Nanobody edits against an archaeal DsrE family protein

How can a binder fit a surface where nonpolar side chains, charged groups and backbone hydrogen-bonding sites lie close together? Covering a nonpolar patch usually pays, but any polar group buried along with it needs a new partner in place of water. A nanobody faces this problem on the helices, strands and loops of its target, a DsrE family protein from Archaea.

Target sequence: MLMAGKLLVVITSGWDSFERARQGLRIARNLVKGRMVDEVGILFVGPGVTLLDTSVENYGVVERFLKELKEYGVLPRVCHGNLKVYGLENRFDKQLVVADDAATVVAEHISRGFTIATF

Starting nanobody: EVQLVESGGGVVQPGGSLRLSCAASGFTFNRYVMYWYRQAAGIERELIASIFRDIPIYYVDSVKGRFTISRDNSENTMYLQMNSLRAEDTGLYYCARARYPGSTFYYDEEKLAEYWGQGTLVTVSS

A model of the two together, with the target as the first chain:
Amino acid sequence: MLMAGKLLVVITSGWDSFERARQGLRIARNLVKGRMVDEVGILFVGPGVTLLDTSVENYGVVERFLKELKEYGVLPRVCHGNLKVYGLENRFDKQLVVADDAATVVAEHISRGFTIATF
Amino acid sequence: EVQLVESGGGVVQPGGSLRLSCAASGFTFNRYVMYWYRQAAGIERELIASIFRDIPIYYVDSVKGRFTISRDNSENTMYLQMNSLRAEDTGLYYCARARYPGSTFYYDEEKLAEYWGQGTLVTVSS
Repeated sequence: MLMAGKLLVVITSGWDSFERARQGLRIARNLVKGRMVDEVGILFVGPGVTLLDTSVENYGVVERFLKELKEYGVLPRVCHGNLKVYGLENRFDKQLVVADDAATVVAEHISRGFTIATF
Repeated sequence: EVQLVESGGGVVQPGGSLRLSCAASGFTFNRYVMYWYRQAAGIERELIASIFRDIPIYYVDSVKGRFTISRDNSENTMYLQMNSLRAEDTGLYYCARARYPGSTFYYDEEKLAEYWGQGTLVTVSS
């Protein structure tokens, strides 16, 4: 019997390392779209939260991933403390990403046996 | 203990509207995805809408644009506003709560819904 697994993708890279973050988002999207694992979660922390700033010119690239993920029933979480640090509390799309306590999100996933991958 | 109690069902003519409510208790309401399902006679339950906190996630194609899922976390209540009702919307409507907290991938049938209400009957007929 083959267990498909559970993955939490933690996006730590911001715009200065966007290709790393993009790979994490692409992998998450493809795993969900292809139903290749049982569950996928996504958490934005640290500099990664700056990818969610809707006022940034290149935000459309991130928005496309977020819309595709929601289409498959996945709402990423974003660290509310990091949003505050970067001044983004009112500059992210609350219909596409949910602000939450990052440690709580990670603890939820650890308790359910998720593999955690950071980008 | 988790409790979910639906209300607001009734008899309505085609084109009419109803608003269903789901009163929830026994858990931290805003940590879980909540669902509306419906079941016509002799058919398996169908997931029709889902919501996390105040963010709708999913609507089945047959209800898009006609039904709106919402929730009031201060009242621990989820709602389904049903407009432009059709005969095929007739059935028993259930609210349900996800097995685990969180908003991660929820299309896994083994982990979608664990706790169910008793259902509220909606009949659409002329």

All structures and binding effects here are computed predictions, not measurements. Residues are numbered sequentially along each chain, without an antibody numbering scheme. Every edit is made in the binder, on the best design so far, called the template.

1. Binder S103, in the CDR3 loop, hydrogen-bonds to the target's L75 backbone and to R77. With S to Y at position 103, would the complex be more or less stable? It is predicted to be less stable. No reliable bound arrangement emerges, possibly because the ring is too large to sit so near the target's backbone.

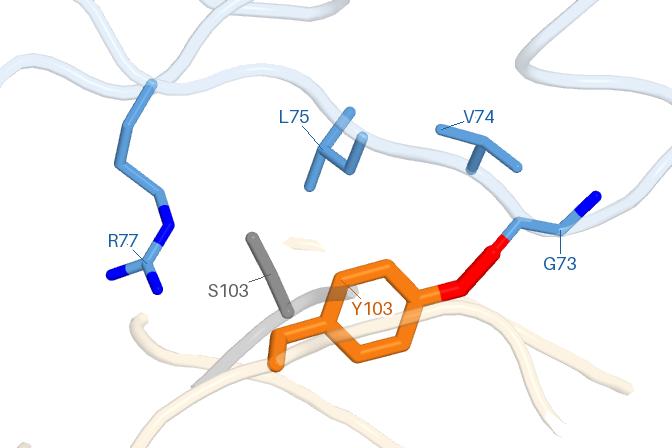
S to Y at position 103, with the old side chain gray, the new one orange, and target G73, V74, L75 and R77 blue. Each close-up shows one of several predicted models, with close polar atoms joined by dashes; the text follows the consensus of the predictions, so the two can differ.

2. Binder K111, in CDR3, has no lasting contact with the target. Would K to E at position 111 count as affinity-maturing? No, it erodes predicted affinity. The variant cannot be placed with confidence, and direct contacts do not explain the cost of reversing this charge.

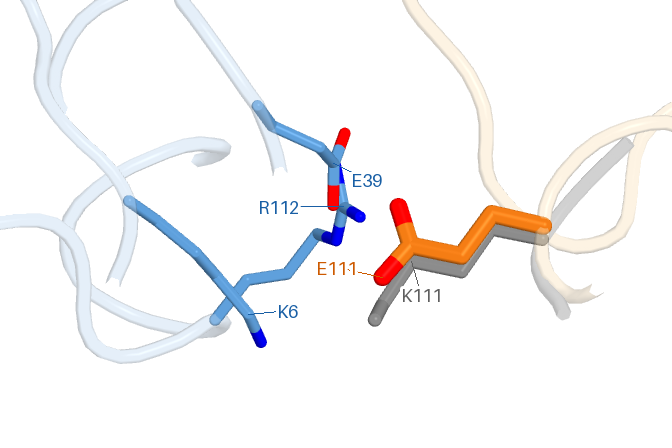
K to E at position 111, overlaid on the earlier pose, with target K6, E39 and R112.

3. Binder Y100, in CDR3, rests against target R112. If we introduce Y to F at position 100, should the binder improve? No, expect no meaningful change. Phenylalanine keeps the R112 contact, suggesting that the hydroxyl adds little. The template stays as it is.

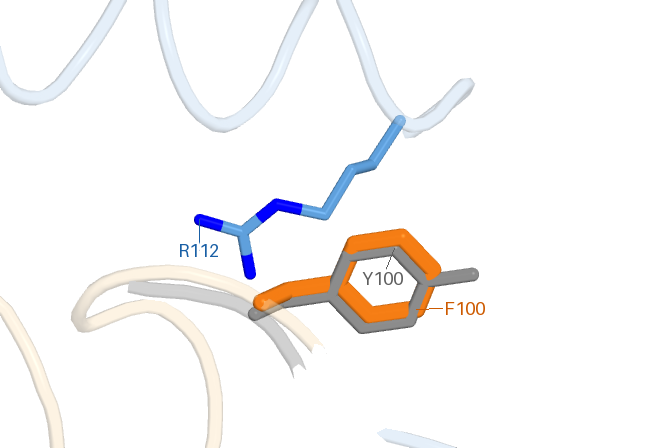
Y to F at position 100, with target R112.

4. Binder T104, in CDR3, sits against target G41 and H109. Does T to L at position 104 enhance affinity over the template? No, predicted affinity is diminished. The binding pose becomes uncertain; leucine may be too long for the space, and it lacks threonine's hydroxyl.

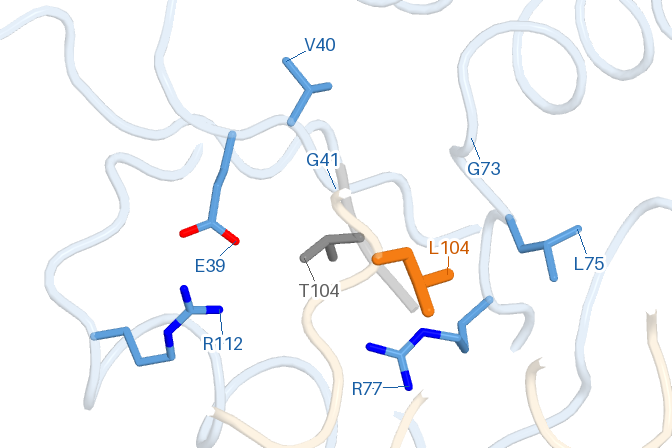
T to L at position 104, overlaid on the earlier pose, with target E39, V40 and G41.

5. Binder P101, in CDR3, contacts E108 on a target helix. Would P to N at position 101 make the complex more or less stable? The modelled complex is less stable. It has no dependable pose, perhaps because a polar amide poorly replaces a compact nonpolar ring.

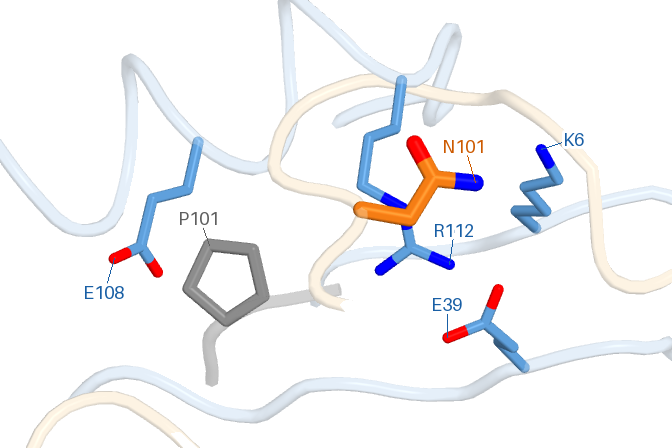
P to N at position 101, overlaid on the earlier pose, with target E108 and R112.

6. Binder Y107, in CDR3, leans on target Y72. Would Y to A at position 107 mature affinity? Yes, predicted affinity rises greatly, and this variant becomes the template. A107 nestles against target D38, while its backbone hydrogen-bonds to target R35 and to the backbone of D38. Removing the ring probably lets the loop settle where its main chain can pair with the target.

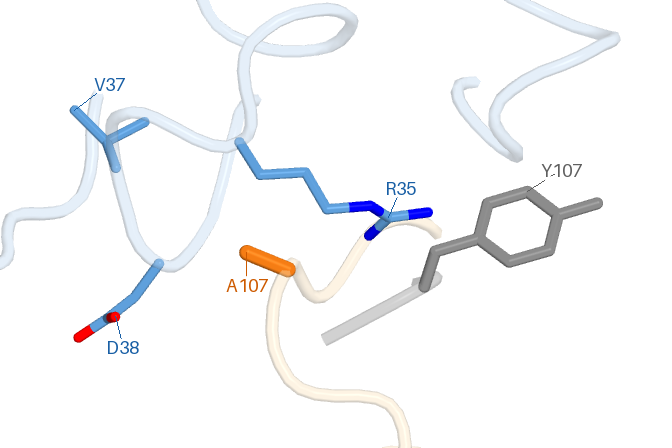
Y to A at position 107, with the old binder overlaid on the new pose beside target R35, V37 and D38.

7. Binder F52, in CDR2, covers target L75 and V98. If we introduce F to V at position 52, should we expect improvement? No, expect a steep decline. No convincing bound pose remains. Valine is also nonpolar, but is probably too short to span this patch.

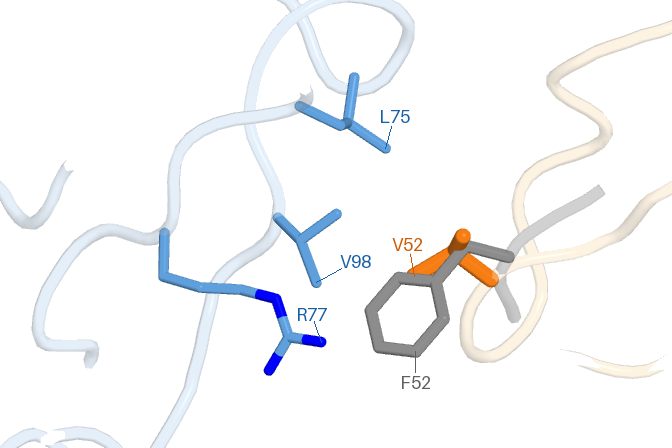
F to V at position 52, with target L75, R77 and V98.

8. In the current template, binder T104 only grazes target G73 and V74. Does T to F at position 104 enhance affinity? No, computed affinity is greatly diminished. F104 just brushes target E39, while binder F105 loses its packing against target V40, and binder A107 against target D38. As with leucine, bulk seems unwelcome, here apparently displacing the neighboring stretch of loop.

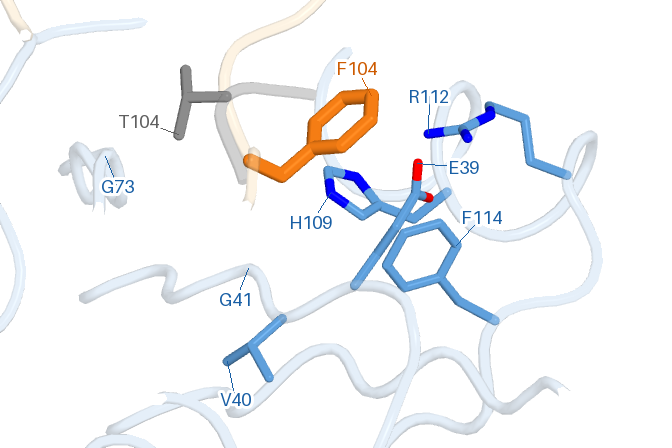
T to F at position 104, with target E39, V40, G41 and G73.

9. Binder A107 touches target D38 and hydrogen-bonds through its backbone to target R35 and D38. With A to P at position 107, would the complex be more or less stable? It is predicted to be far less stable. P107 holds no steady contact, and binder F105 trades packing against target V40 for a backbone hydrogen bond with target G73. Proline lacks an amide hydrogen and restricts the main chain, which likely prevents the earlier pairing.

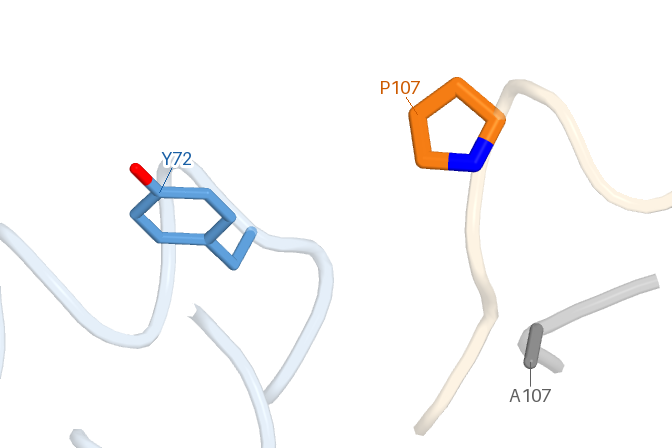
A to P at position 107, with the old binder overlaid on the new pose beside target Y72.

10. Binder S103 has no persistent target contact in the current template. Would S to A at position 103 be affinity-maturing? Yes, modelled affinity improves, and the edit joins the template. A103 fits against target L75 and forms a backbone-to-backbone hydrogen bond with it. A methyl group probably suits this nonpolar neighbor better than a hydroxyl that must shed water.

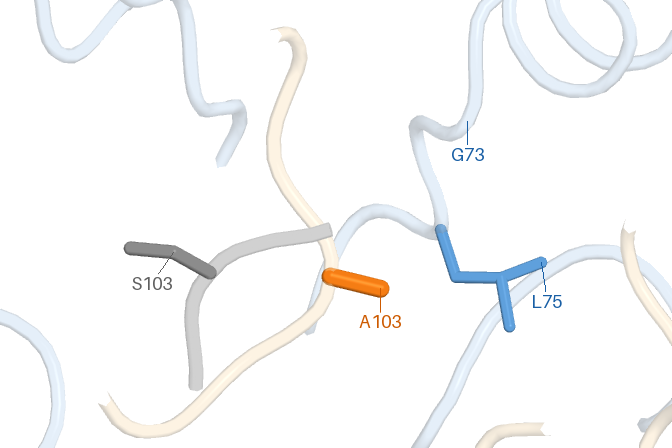
S to A at position 103, with the old binder overlaid on the new pose beside target G73 and L75.

11. Binder A103 now touches target L75 and pairs with its backbone. Should A to I at position 103 improve the binder? No, expect a large decline. I103 contacts target L75 and R77, and binder F105 reaches target V74, but the backbone bond disappears and binder F52 loses L75. Taken with the tyrosine result, this suggests room for only a small side chain.

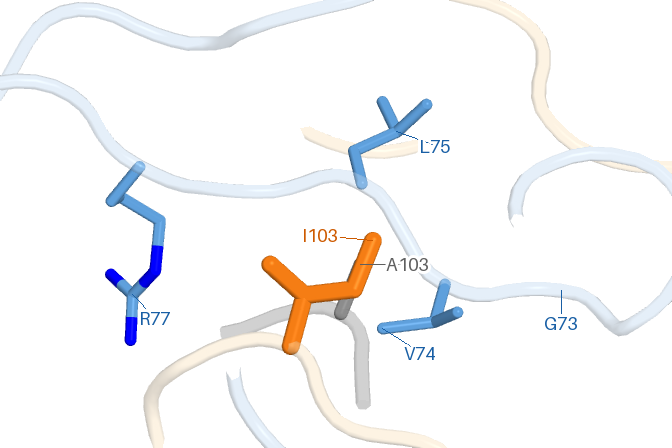
A to I at position 103, with target G73, V74, L75 and R77.

12. Binder I57, in CDR2, lies against target G73 and L75. Does I to H at position 57 enhance affinity over the template? No, predicted affinity falls sharply. H57 touches target L75 and Q95 and hydrogen-bonds to the Q95 backbone, while binder P56 switches its backbone bond from target K70 to Q95. Binder R53 loses its bond to the target's A99 backbone, and binder I55 leaves L75. The more polar ring appears to pull CDR2 out of a better arrangement.

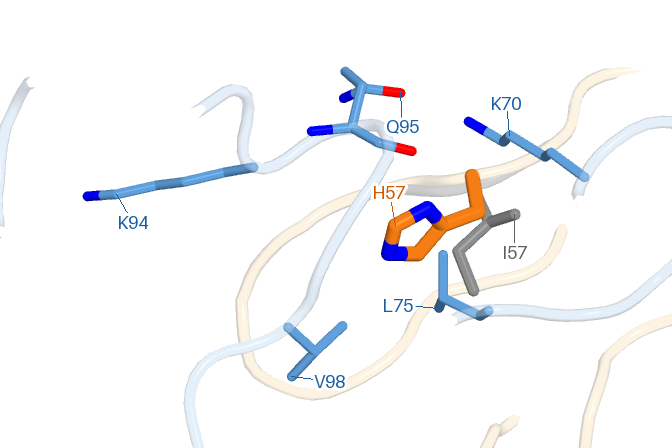
I to H at position 57, with the old binder overlaid on the new pose beside target K70, L75 and Q95.

13. Binder Y100 still rests against target R112. Would Y to G at position 100 leave the complex more or less stable? It is computed to be more stable, and the edit is carried forward. G100 makes only glancing contact with R112, so the contacts do not explain the gain. Losing the ring, or gaining backbone freedom, may help CDR3 settle.

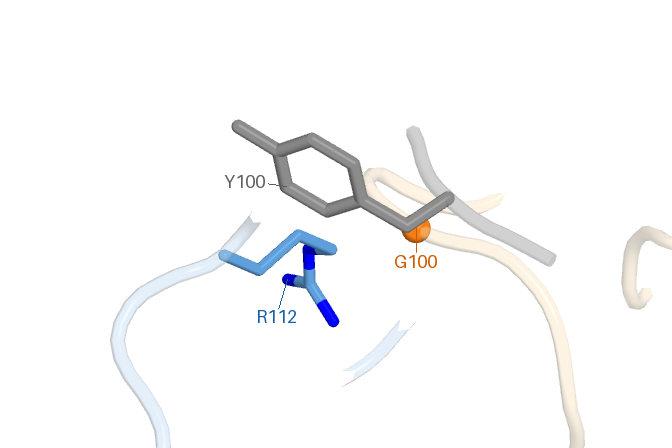
Y to G at position 100, with target R112.

14. Binder E109, in CDR3, lies against target R35 and forms a salt bridge with it. Would E to M at position 109 mature affinity? No, predicted affinity stays flat, and the template keeps glutamate. M109 scarcely reaches R35, so the salt bridge probably contributes little overall, as is common when water competes for charges.

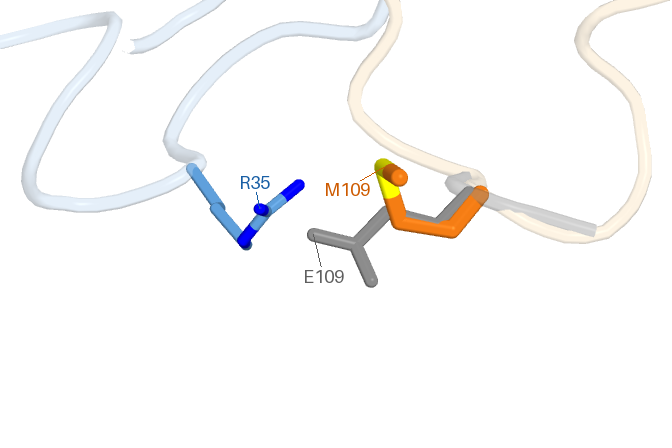
E to M at position 109, with target R35.

15. Binder P101 still contacts target E108. If we introduce P to A at position 101, should the binder improve? No, expect much the same binding, so proline stays. A101 preserves the E108 contact, suggesting that a small nonpolar side chain suffices without the ring.

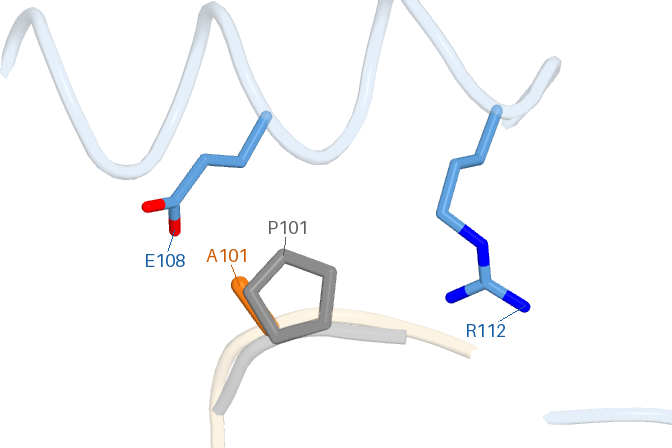
P to A at position 101, with target E108 and R112.

16. With binder P101 set against target E108, does P to S at position 101 enhance affinity? No, modelled affinity is much diminished. S101 only skims target E108 and R112, and binder T104 loses its hydrogen bond and packing with target E39. Since alanine is tolerated while serine and asparagine are not, polarity is the likelier problem than loss of rigidity.

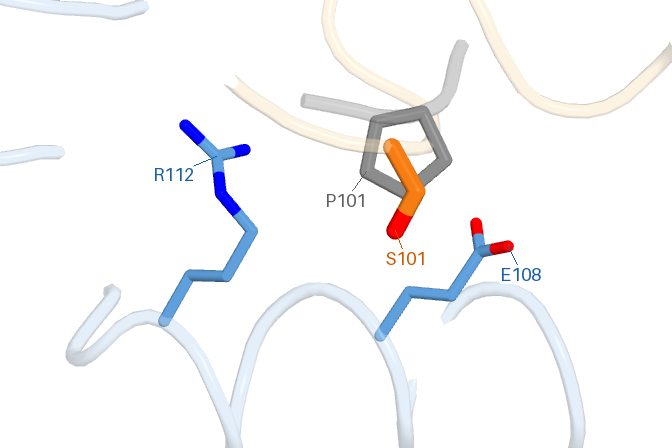
P to S at position 101, with target E108 and R112.

The best design combines Y to A at position 107, S to A at position 103 and Y to G at position 100. It is predicted to bind far better than the starting nanobody, with a confidently modelled interface.

Final nanobody: EVQLVESGGGVVQPGGSLRLSCAASGFTFNRYVMYWYRQAAGIERELIASIFRDIPIYYVDSVKGRFTISRDNSENTMYLQMNSLRAEDTGLYYCARARGPGATFYADEEKLAEYWGQGTLVTVSS

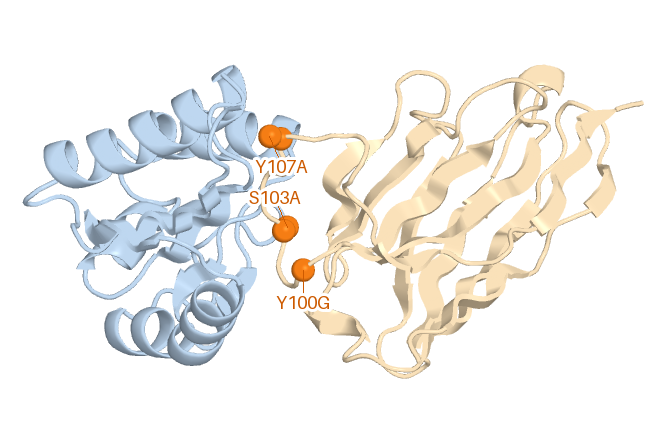
The final complex, with the target pale blue, the binder pale orange, and side chains that differ from the start as orange spheres.

What does this target want from a binder? In CDR2, the predictions favor nonpolar cover for target L75 and V98, supplied by the binder's aromatic F52 together with I55 and I57. Binder R31 and R53 add salt bridges to target D100, and R31 also to E108, although no trial tests these arginines.

In CDR3, the predictions favor small residues that let the backbones meet: alanine at binder position 103 against target L75, and at 107 against target D38. Between them, binder T104 hydrogen-bonds to target E39, and the untested binder F105 lies among target V32, R35, V40 and Y72. Binder position 100 does better with glycine than with an aromatic ring, 101 suits proline or alanine, and the salt bridge from 109 appears dispensable. The predictions disfavor bulk at binder positions 103 and 104, tyrosine or proline at 107, polar side chains at 101, valine at 52, histidine at 57 and glutamate at 111.